A binder for this site on the bacterial chaperone SurA had to handle two kinds of chemistry at once. The largely helical surface mixed alanines and leucines, which suit nonpolar partners, with arginines and glutamates, which are costly to take out of water unless they meet an opposite charge or a hydrogen bond.

The target sequence was: MPAPRARRKAPLWLACGLLPAALGIALGSGVTAHAAPPPPAPAVEEGRVVDRVVAVIEGQVLTQSELEMEARVALIQRGAVQAAALPLDEQTLRGALELSINQRLQVLSADRLQAFPAEPAEVEARLDAVRARLGGEVALQRFLDRHGVDRDALEAVLARGLRAERILDSRVRLKAQVSEAEVRHHYDAHRDLYPGEFDQAARTAIREELVRARYGELAAQALAEVRRSAQVRRVAPFAREARR

The starting nanobody (VHH) was: EVQLVESGGGLVQAGGSLRLFCAASGFTLRLAQVAWLRQAPGKRREWVAYIESTKFIIYADSVRDRFTISRDNAKNTVSLQMNSLKPEDTAIYFCAANRYYTSLGWPDLEYFDHWGQGTQVTVSS

This is the structural model for those sequences.
Amino acid sequence: MPAPRARRKAPLWLACGLLPAALGIALGSGVTAHAAPPPPAPAVEEGRVVDRVVAVIEGQVLTQSELEMEARVALIQRGAVQAAALPLDEQTLRGALELSINQRLQVLSADRLQAFPAEPAEVEARLDAVRARLGGEVALQRFLDRHGVDRDALEAVLARGLRAERILDSRVRLKAQVSEAEVRHHYDAHRDLYPGEFDQAARTAIREELVRARYGELAAQALAEVRRSAQVRRVAPFAREARR
Amino acid sequence: EVQLVESGGGLVQAGGSLRLFCAASGFTLRLAQVAWLRQAPGKRREWVAYIESTKFIIYADSVRDRFTISRDNAKNTVSLQMNSLKPEDTAIYFCAANRYYTSLGWPDLEYFDHWGQGTQVTVSS
Repeated sequence: MPAPRARRKAPLWLACGLLPAALGIALGSGVTAHAAPPPPAPAVEEGRVVDRVVAVIEGQVLTQSELEMEARVALIQRGAVQAAALPLDEQTLRGALELSINQRLQVLSADRLQAFPAEPAEVEARLDAVRARLGGEVALQRFLDRHGVDRDALEAVLARGLRAERILDSRVRLKAQVSEAEVRHHYDAHRDLYPGEFDQAARTAIREELVRARYGELAAQALAEVRRSAQVRRVAPFAREARR
Repeated sequence: EVQLVESGGGLVQAGGSLRLFCAASGFTLRLAQVAWLRQAPGKRREWVAYIESTKFIIYADSVRDRFTISRDNAKNTVSLQMNSLKPEDTAIYFCAANRYYTSLGWPDLEYFDHWGQGTQVTVSS
């Protein structure tokens, strides 16, 4: 019987957190082909496929079909494979939109710095995980065919998520570290939660908990700061609050 | 001690409604991934609803359009509004959480760091 170790791969955090300087020249150019395609024209008569603008994020158009693909990937990544195969309701699309805005704003920062590329091996690892959750290569291809998603588009979604995580991590990881004094203070203040001695196991557990909590707060603040100054226009009705 | 405590369970007739609450002590749910799961007699535990700090919400097919998960950060609670209840919704309902998820890693609906003890929901015909 396999006992899950509750283990996540920690190496990604260690590898990303120490590249803060992004001193590479952020003078990237030649992005016109990918920057913001116009809204699709009304569908060809036989196609019946009409794509709509959901939002414009710092001048970049996000379409209905792109958001749906991102939502399905987000569902699969969370283990909700059955939900990912079904029609997506507006509540799911609204949640996916918030994730997409955050990712795109972070990636825009990475692009300006010409930093935090998604390494092919990391993208392939994410793809392998998606494939495994779907049930293998045949199931993956069936999913792509059913939802009109090509493999390159799926890889681009995965790469975007990786880049967004890396730049956010680069801004937060060092600030989230805690001192031995903070660990000791927490132990002393919460003896009801830690009845044993202040040994190395206790220090490690408390440090991990404190770092995790501080990381979460700082990451949320960093995302909110970027959101506060960002130009986001919500176009589709479901993307705007229906009532207040 | 870090704990999740469910409440709001009980007996209700089919077609009725119940609202479950999950309260956290010892940590904040504000940045947590929180799920409701249920286990019917003789069945495996299954997830029902899931919410992230970003308001990304997932429902199981069997409850879509009938159940609503929501978060109240001021009260440090997550709730599950259950409408149009059916006898097959009879189960022990558990609240589960991963404290935060704003960094690397792949969330999993089958794996949570913290679990409540559960609250019974019984739906009579």

Every structure and outcome described here was predicted by computation, and none was measured. Residues were numbered sequentially along each chain, not by an antibody scheme.

In the starting model, the binder's CDR2 lay against the target stretch from A74 to A96, while CDR1 touched target E217. CDR3 reached more widely, to target Q77, R78, R126, E165, E209, R212 and A213. Each round made one mutation in the parent sequence, meaning the best design up to that point, and was judged against it.

Round 1 made Y111K in CDR3, and predicted binding was much stronger. The tyrosine had only grazed target R5 and A6, and the lysine had no steady partner, so local contacts did not explain the gain. The binder shifted, however: its Y101 formed a hydrogen bond to target R78, and its K55 rested on target R244 and hydrogen-bonded to that residue's backbone. The benefit probably came through this repositioning. Y111K entered the parent sequence.

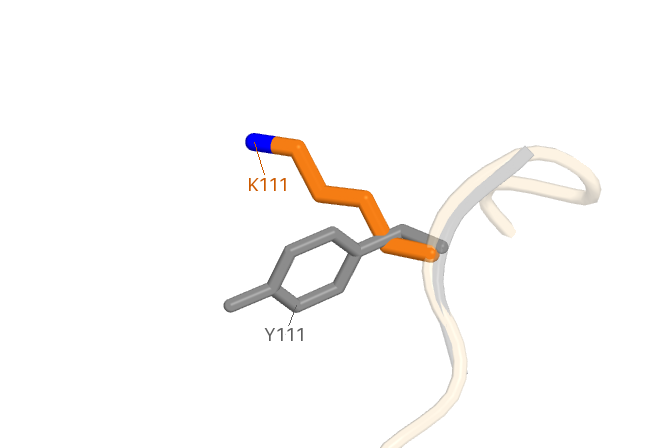
Y111K is shown with the old binder laid onto the new pose, the old side chain gray and the new one orange, and no target residue (blue in close-ups) near enough to draw. Here and below, any dashes link polar atoms that lie close in one sampled model; the discussion ignores those that don't recur across predictions.

With R30S in CDR1, the round 2 variant was predicted to bind more weakly. Neither arginine nor serine held a lasting target contact in these models, although binder K55 lost its packing against target R244. Removing a positive charge may have weakened a longer-range attraction, but the contacts left the cause open. R30 stayed.

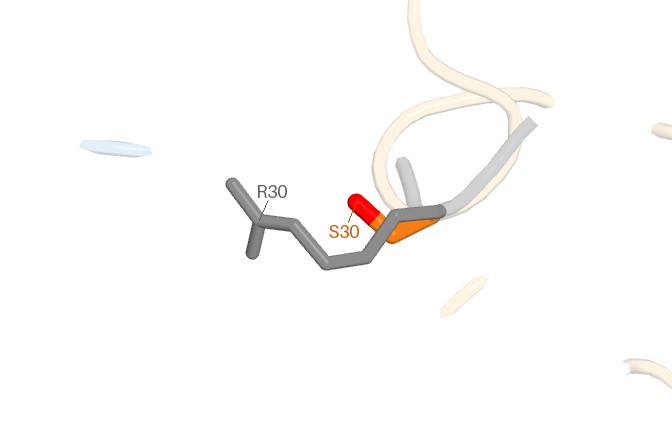
R30S is shown with no target residue close enough to be drawn.

Round 3 tried L109F in CDR3, and the modelled interface deteriorated sharply. Leucine had lain against target R78, and phenylalanine touched G79 as well. Yet the pose moved, binder Y101 lost its hydrogen bond to target R78, and binder W106 came away from target R126. The larger ring apparently made room for itself at the expense of the rest of the loop, and leucine was retained.

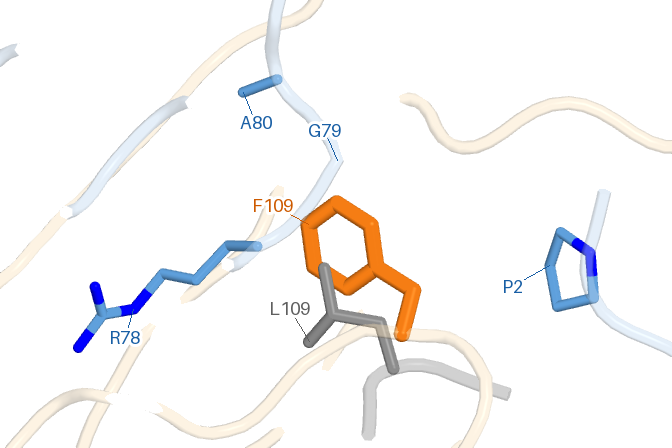
L109F is shown with target P2, R78, G79 and A80.

In round 4, the predicted effect of F56Y in CDR2 was strongly negative. Phenylalanine had nestled among target A74, L75, R78, G95 and A96, whereas the tyrosine variant could not be placed reliably on the target. Tyrosine adds only a hydroxyl, but a buried hydroxyl needs both space and a hydrogen-bond partner, which this mostly nonpolar patch probably could not offer. The mutation was dropped.

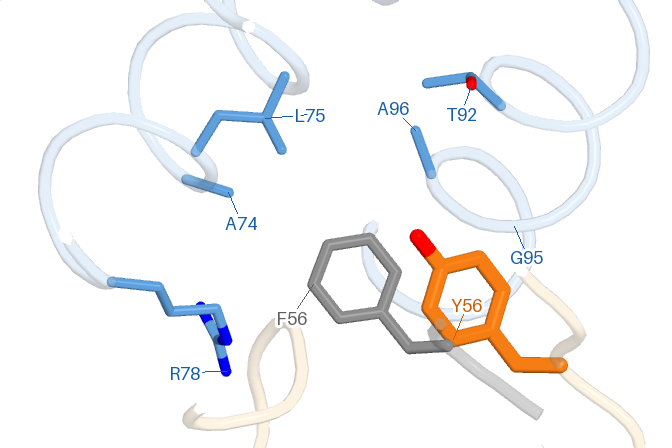
F56Y appears among target A74, L75, R78, T92, G95 and A96.

Round 5 introduced I58L, also in CDR2, and predicted binding was weaker. Isoleucine had touched target L75, R78 and A80, and leucine no longer reached A80. Because these side chains are isomers that branch at different carbons, the loss suggested a preference for a particular shape. The parent sequence kept I58.

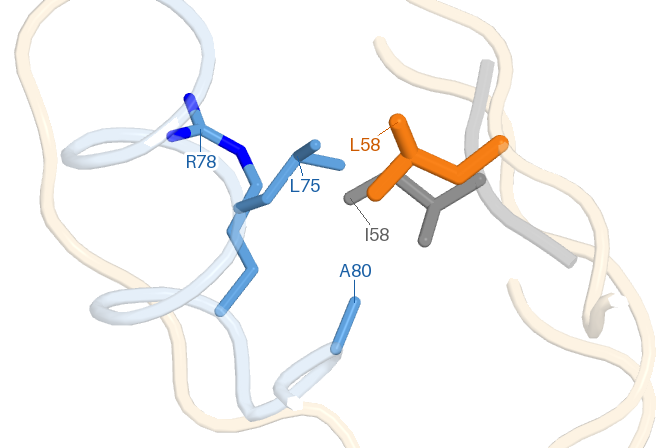
I58L is drawn beside target L75, R78 and A80.

The CDR2 mutation F56R, in round 6, gave a variant predicted to bind far worse. The ring's contacts, from target A74 to A96, gave way to a model with no dependable binding arrangement. Arginine would have brought a strongly hydrated positive charge into a nonpolar patch beside target R78, a likely mismatch on both counts. It was not carried forward.

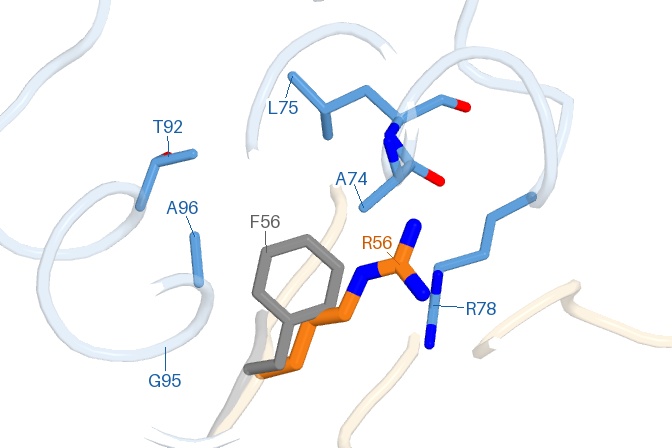
The F56R variant is laid onto the earlier design's pose, with target A74, L75, R78, T92, G95 and A96.

Round 7 made Y100F in CDR3, and predicted binding was essentially unchanged. Tyrosine had rested on target R212 and A213, while phenylalanine kept only R212. Elsewhere, the salt bridge between binder R64 and target D89 disappeared. The hydroxyl seemed to contribute little in this setting, but with nothing gained, Y100 remained.

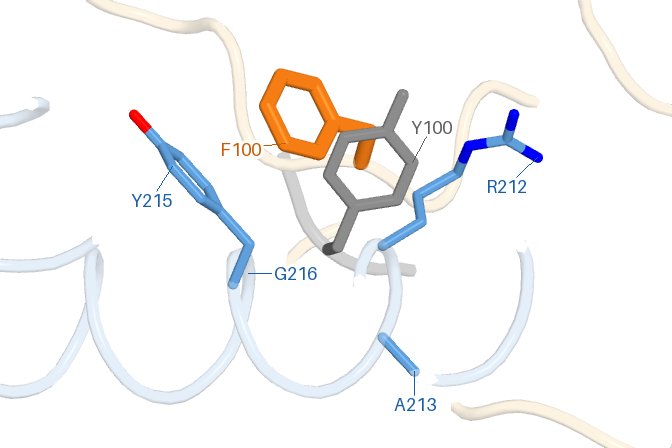
Y100F is shown with target R212, A213, Y215 and G216.

Round 8 brought S103G in CDR3, and the modelled interface improved. Serine had brushed target R78, L99, N102 and L223, and glycine only brushed L99. Binder K55 also lost its packing on target R244, and binder R64 its salt bridge with target D89, so these contact changes did not account for the result. Glycine allows backbone angles that other residues resist, and it may have let the loop settle more comfortably. S103G joined Y111K in the parent sequence, whose updated model supplied the contacts for comparison.

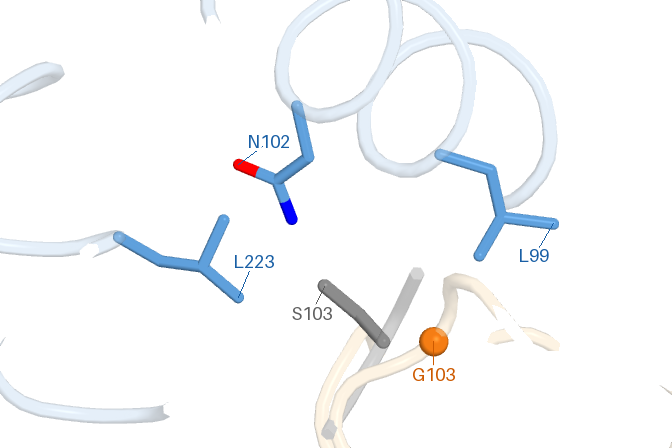
S103G appears near target L99, N102 and L223.

After L31R in CDR1, the round 9 variant was predicted to bind worse. Leucine had lain against target E217 and A220. Arginine kept A220, formed a salt bridge with E217, and both touched G216 and hydrogen-bonded to its backbone. The binder also moved: its F56 traded target L99 for T92, its P107 met target Q77, and its D61 left target Q82. The new polar bonds presumably did not repay the cost of dehydrating arginine and shifting the pose, and L31 was kept.

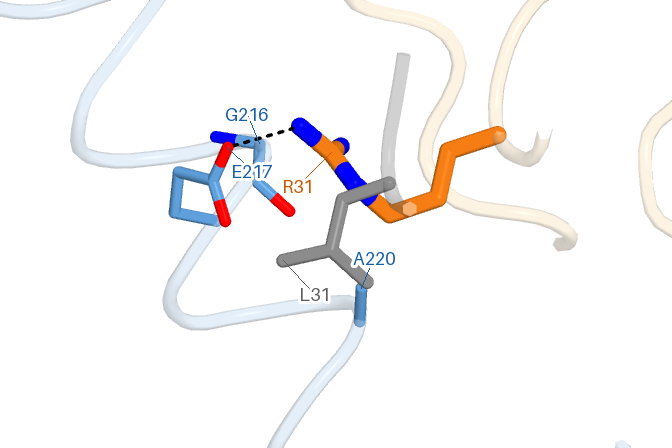
L31R is drawn with target G216, E217 and A220.

Round 10 tested L109K in CDR3, with a negative predicted effect. Leucine's packing against target R78 vanished, and lysine found no stable replacement. The pose shifted, and binder D61 lost touch with target Q82. Repulsion between lysine and R78 was a plausible cause. Together with L109F, this pointed to a need for an uncharged side chain of moderate size, and leucine stayed.

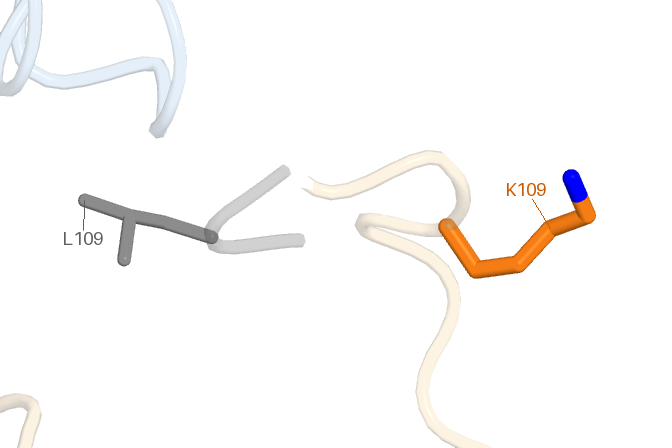
L109K is shown with the old binder laid onto the new pose and no target residue near enough to draw.

In round 11, Y100I in CDR3 made predicted binding weaker. Tyrosine had spanned target R212, A213 and G216, but isoleucine reached only R212. Binder T54 and F56 both lost target L99, although F56 gained target T92, and binder W106 gained packing on target V130 and a backbone hydrogen bond to target E165. Phenylalanine had been tolerated with the same lone partner, so the flat ring probably mattered more than the list of neighbours. Tyrosine was retained.

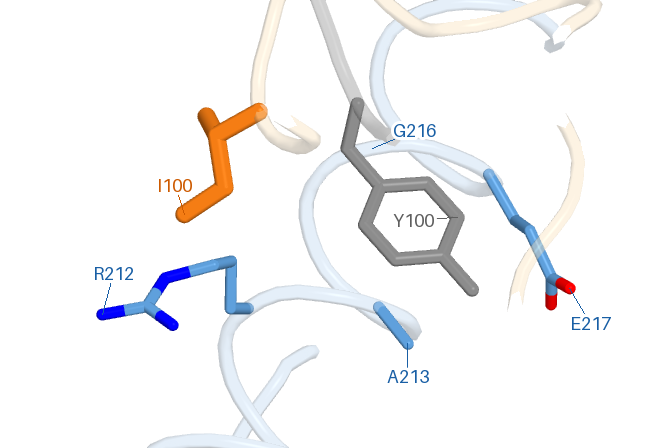
Y100I appears beside target R212, A213, G216 and E217.

Round 12 reversed a CDR1 charge with R30E, and the variant was predicted to bind much more weakly. In the current parent sequence, R30 formed a salt bridge with target E217, whereas glutamate made no persistent contact. Serine had merely removed the positive charge, while glutamate put a negative one near E217. That could explain the larger penalty, although the two mutations were made in different backgrounds. R30E was discarded.

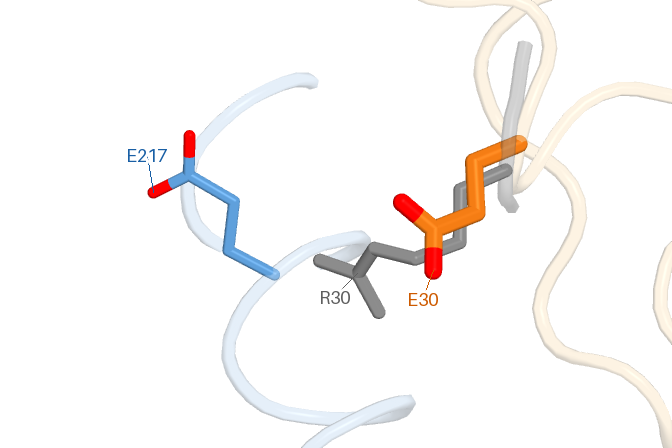
R30E is shown with target E217.

The modelled interface deteriorated when round 13 introduced D113I in CDR3. Aspartate had formed a salt bridge with target R212, and isoleucine simply leaned against the same residue. Nonpolar contact with this arginine appeared to be a poor substitute for pairing with its charge, so D113 remained.

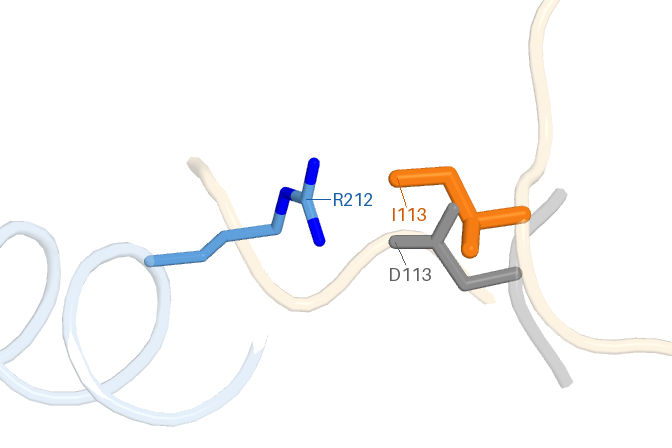
D113I is drawn next to target R212.

Round 14 made F56H in CDR2, and predicted binding was far weaker. Phenylalanine had contacted target A74, L75, R78, G95, A96 and L99, but with histidine the binder's position became uncertain. Histidine is aromatic too, though smaller and more polar. Tyrosine, arginine and histidine differ in size and charge, yet all add polar atoms, which suggested that this patch required a wholly nonpolar partner. F56 was kept.

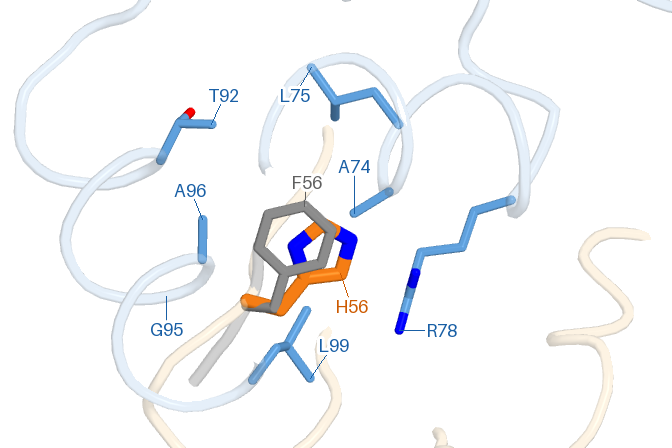
The F56H variant is laid onto the earlier design's pose, with target A74, L75, R78, T92, G95, A96 and L99.

With W106I in CDR3, the round 15 variant was predicted to bind more tightly. Tryptophan had touched target Q77, R126 and A129, and isoleucine kept Q77 and R126. Nearby, binder L109 gained packing on target A80 and a backbone-to-backbone hydrogen bond with target R78, while binder R64 hydrogen-bonded to the backbone of target P87. Binder L31, T54 and D61 lost their contacts with target A220, L99 and Q82, respectively. The smaller side chain may have let the loop sit closer around R78. W106I was added to the parent sequence.

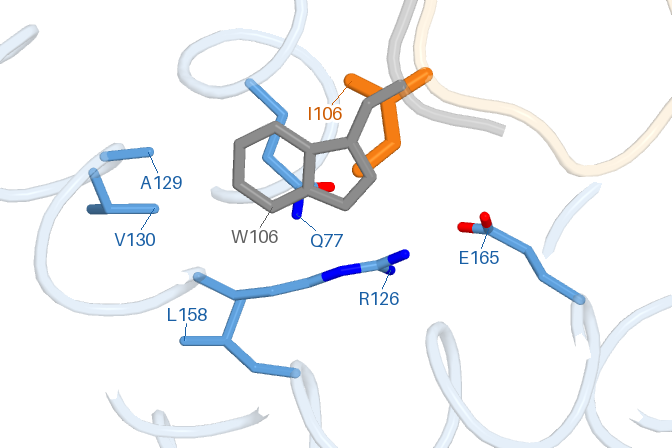
W106I appears with target Q77, R126, A129, V130, L158 and E165.

Round 16 shortened a CDR2 side chain with E52D, and the predicted effect was negative. Glutamate had formed a salt bridge with target R78, but aspartate held no steady contact, and binder I58 lost target A80. The charge was unchanged, so the missing methylene probably left the carboxylate out of reach. E52 stayed.

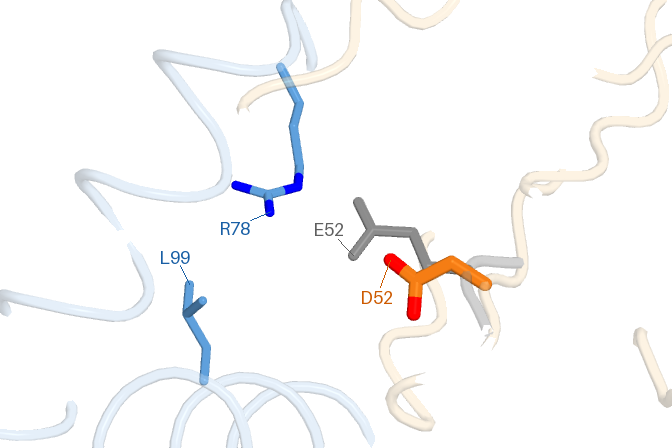
E52D is shown with target R78 and L99.

In round 17, E52W at the same CDR2 position caused the modelled interface to deteriorate severely. The salt bridge to target R78 was gone, and no trustworthy pose emerged. Tryptophan removed the charge and also added bulk, which may explain why it fared worse than aspartate. The mutation was not adopted.

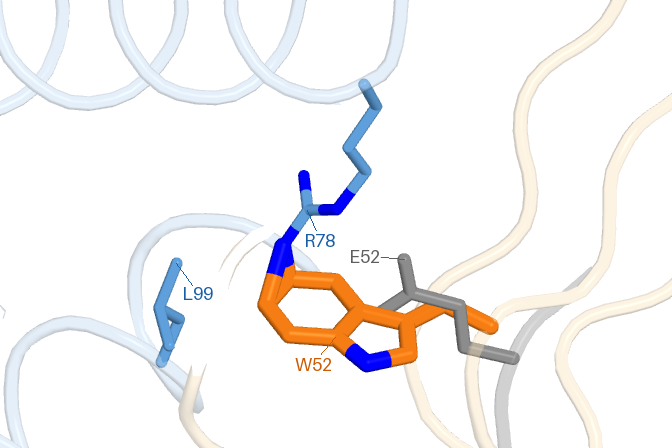
E52W is drawn beside target R78 and L99.

The best design overall carried S103G, W106I and Y111K, all in CDR3, and was predicted to bind far better than the start, with a confidently modelled interface.

Its sequence was: EVQLVESGGGLVQAGGSLRLFCAASGFTLRLAQVAWLRQAPGKRREWVAYIESTKFIIYADSVRDRFTISRDNAKNTVSLQMNSLKPEDTAIYFCAANRYYTGLGIPDLEKFDHWGQGTQVTVSS

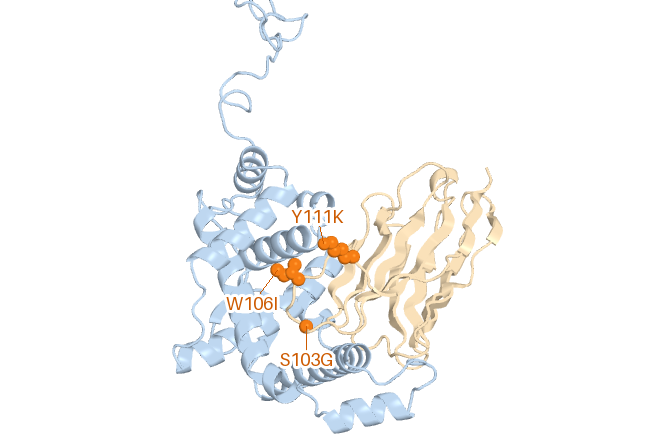
The whole final complex is shown with the target pale blue, the binder pale orange and the side chains at S103G, W106I and Y111K as orange spheres.

The predictions favored a binder organized around target R78 and its nonpolar neighbours. On the binder, that meant phenylalanine at 56, the branching of isoleucine at 58, leucine at 109, and a glutamate at 52 long enough to pair with the arginine. Along the target stretch from R212 to E217, they favored an aromatic ring at binder position 100, leucine at 31, and complementary charges, with binder R30 facing target E217 and binder D113 facing target R212. Elsewhere in CDR3 they preferred glycine at 103, isoleucine at 106 and lysine at 111, apparently for how the whole loop sat, since none added contacts of its own. They disfavored polar atoms at binder position 56, extra bulk or positive charge at 109, and shortening, neutralizing or reversing the salt-bridging side chains at 30, 52 and 113. Nor did they reward new local contacts that pulled the rest of the interface out of place.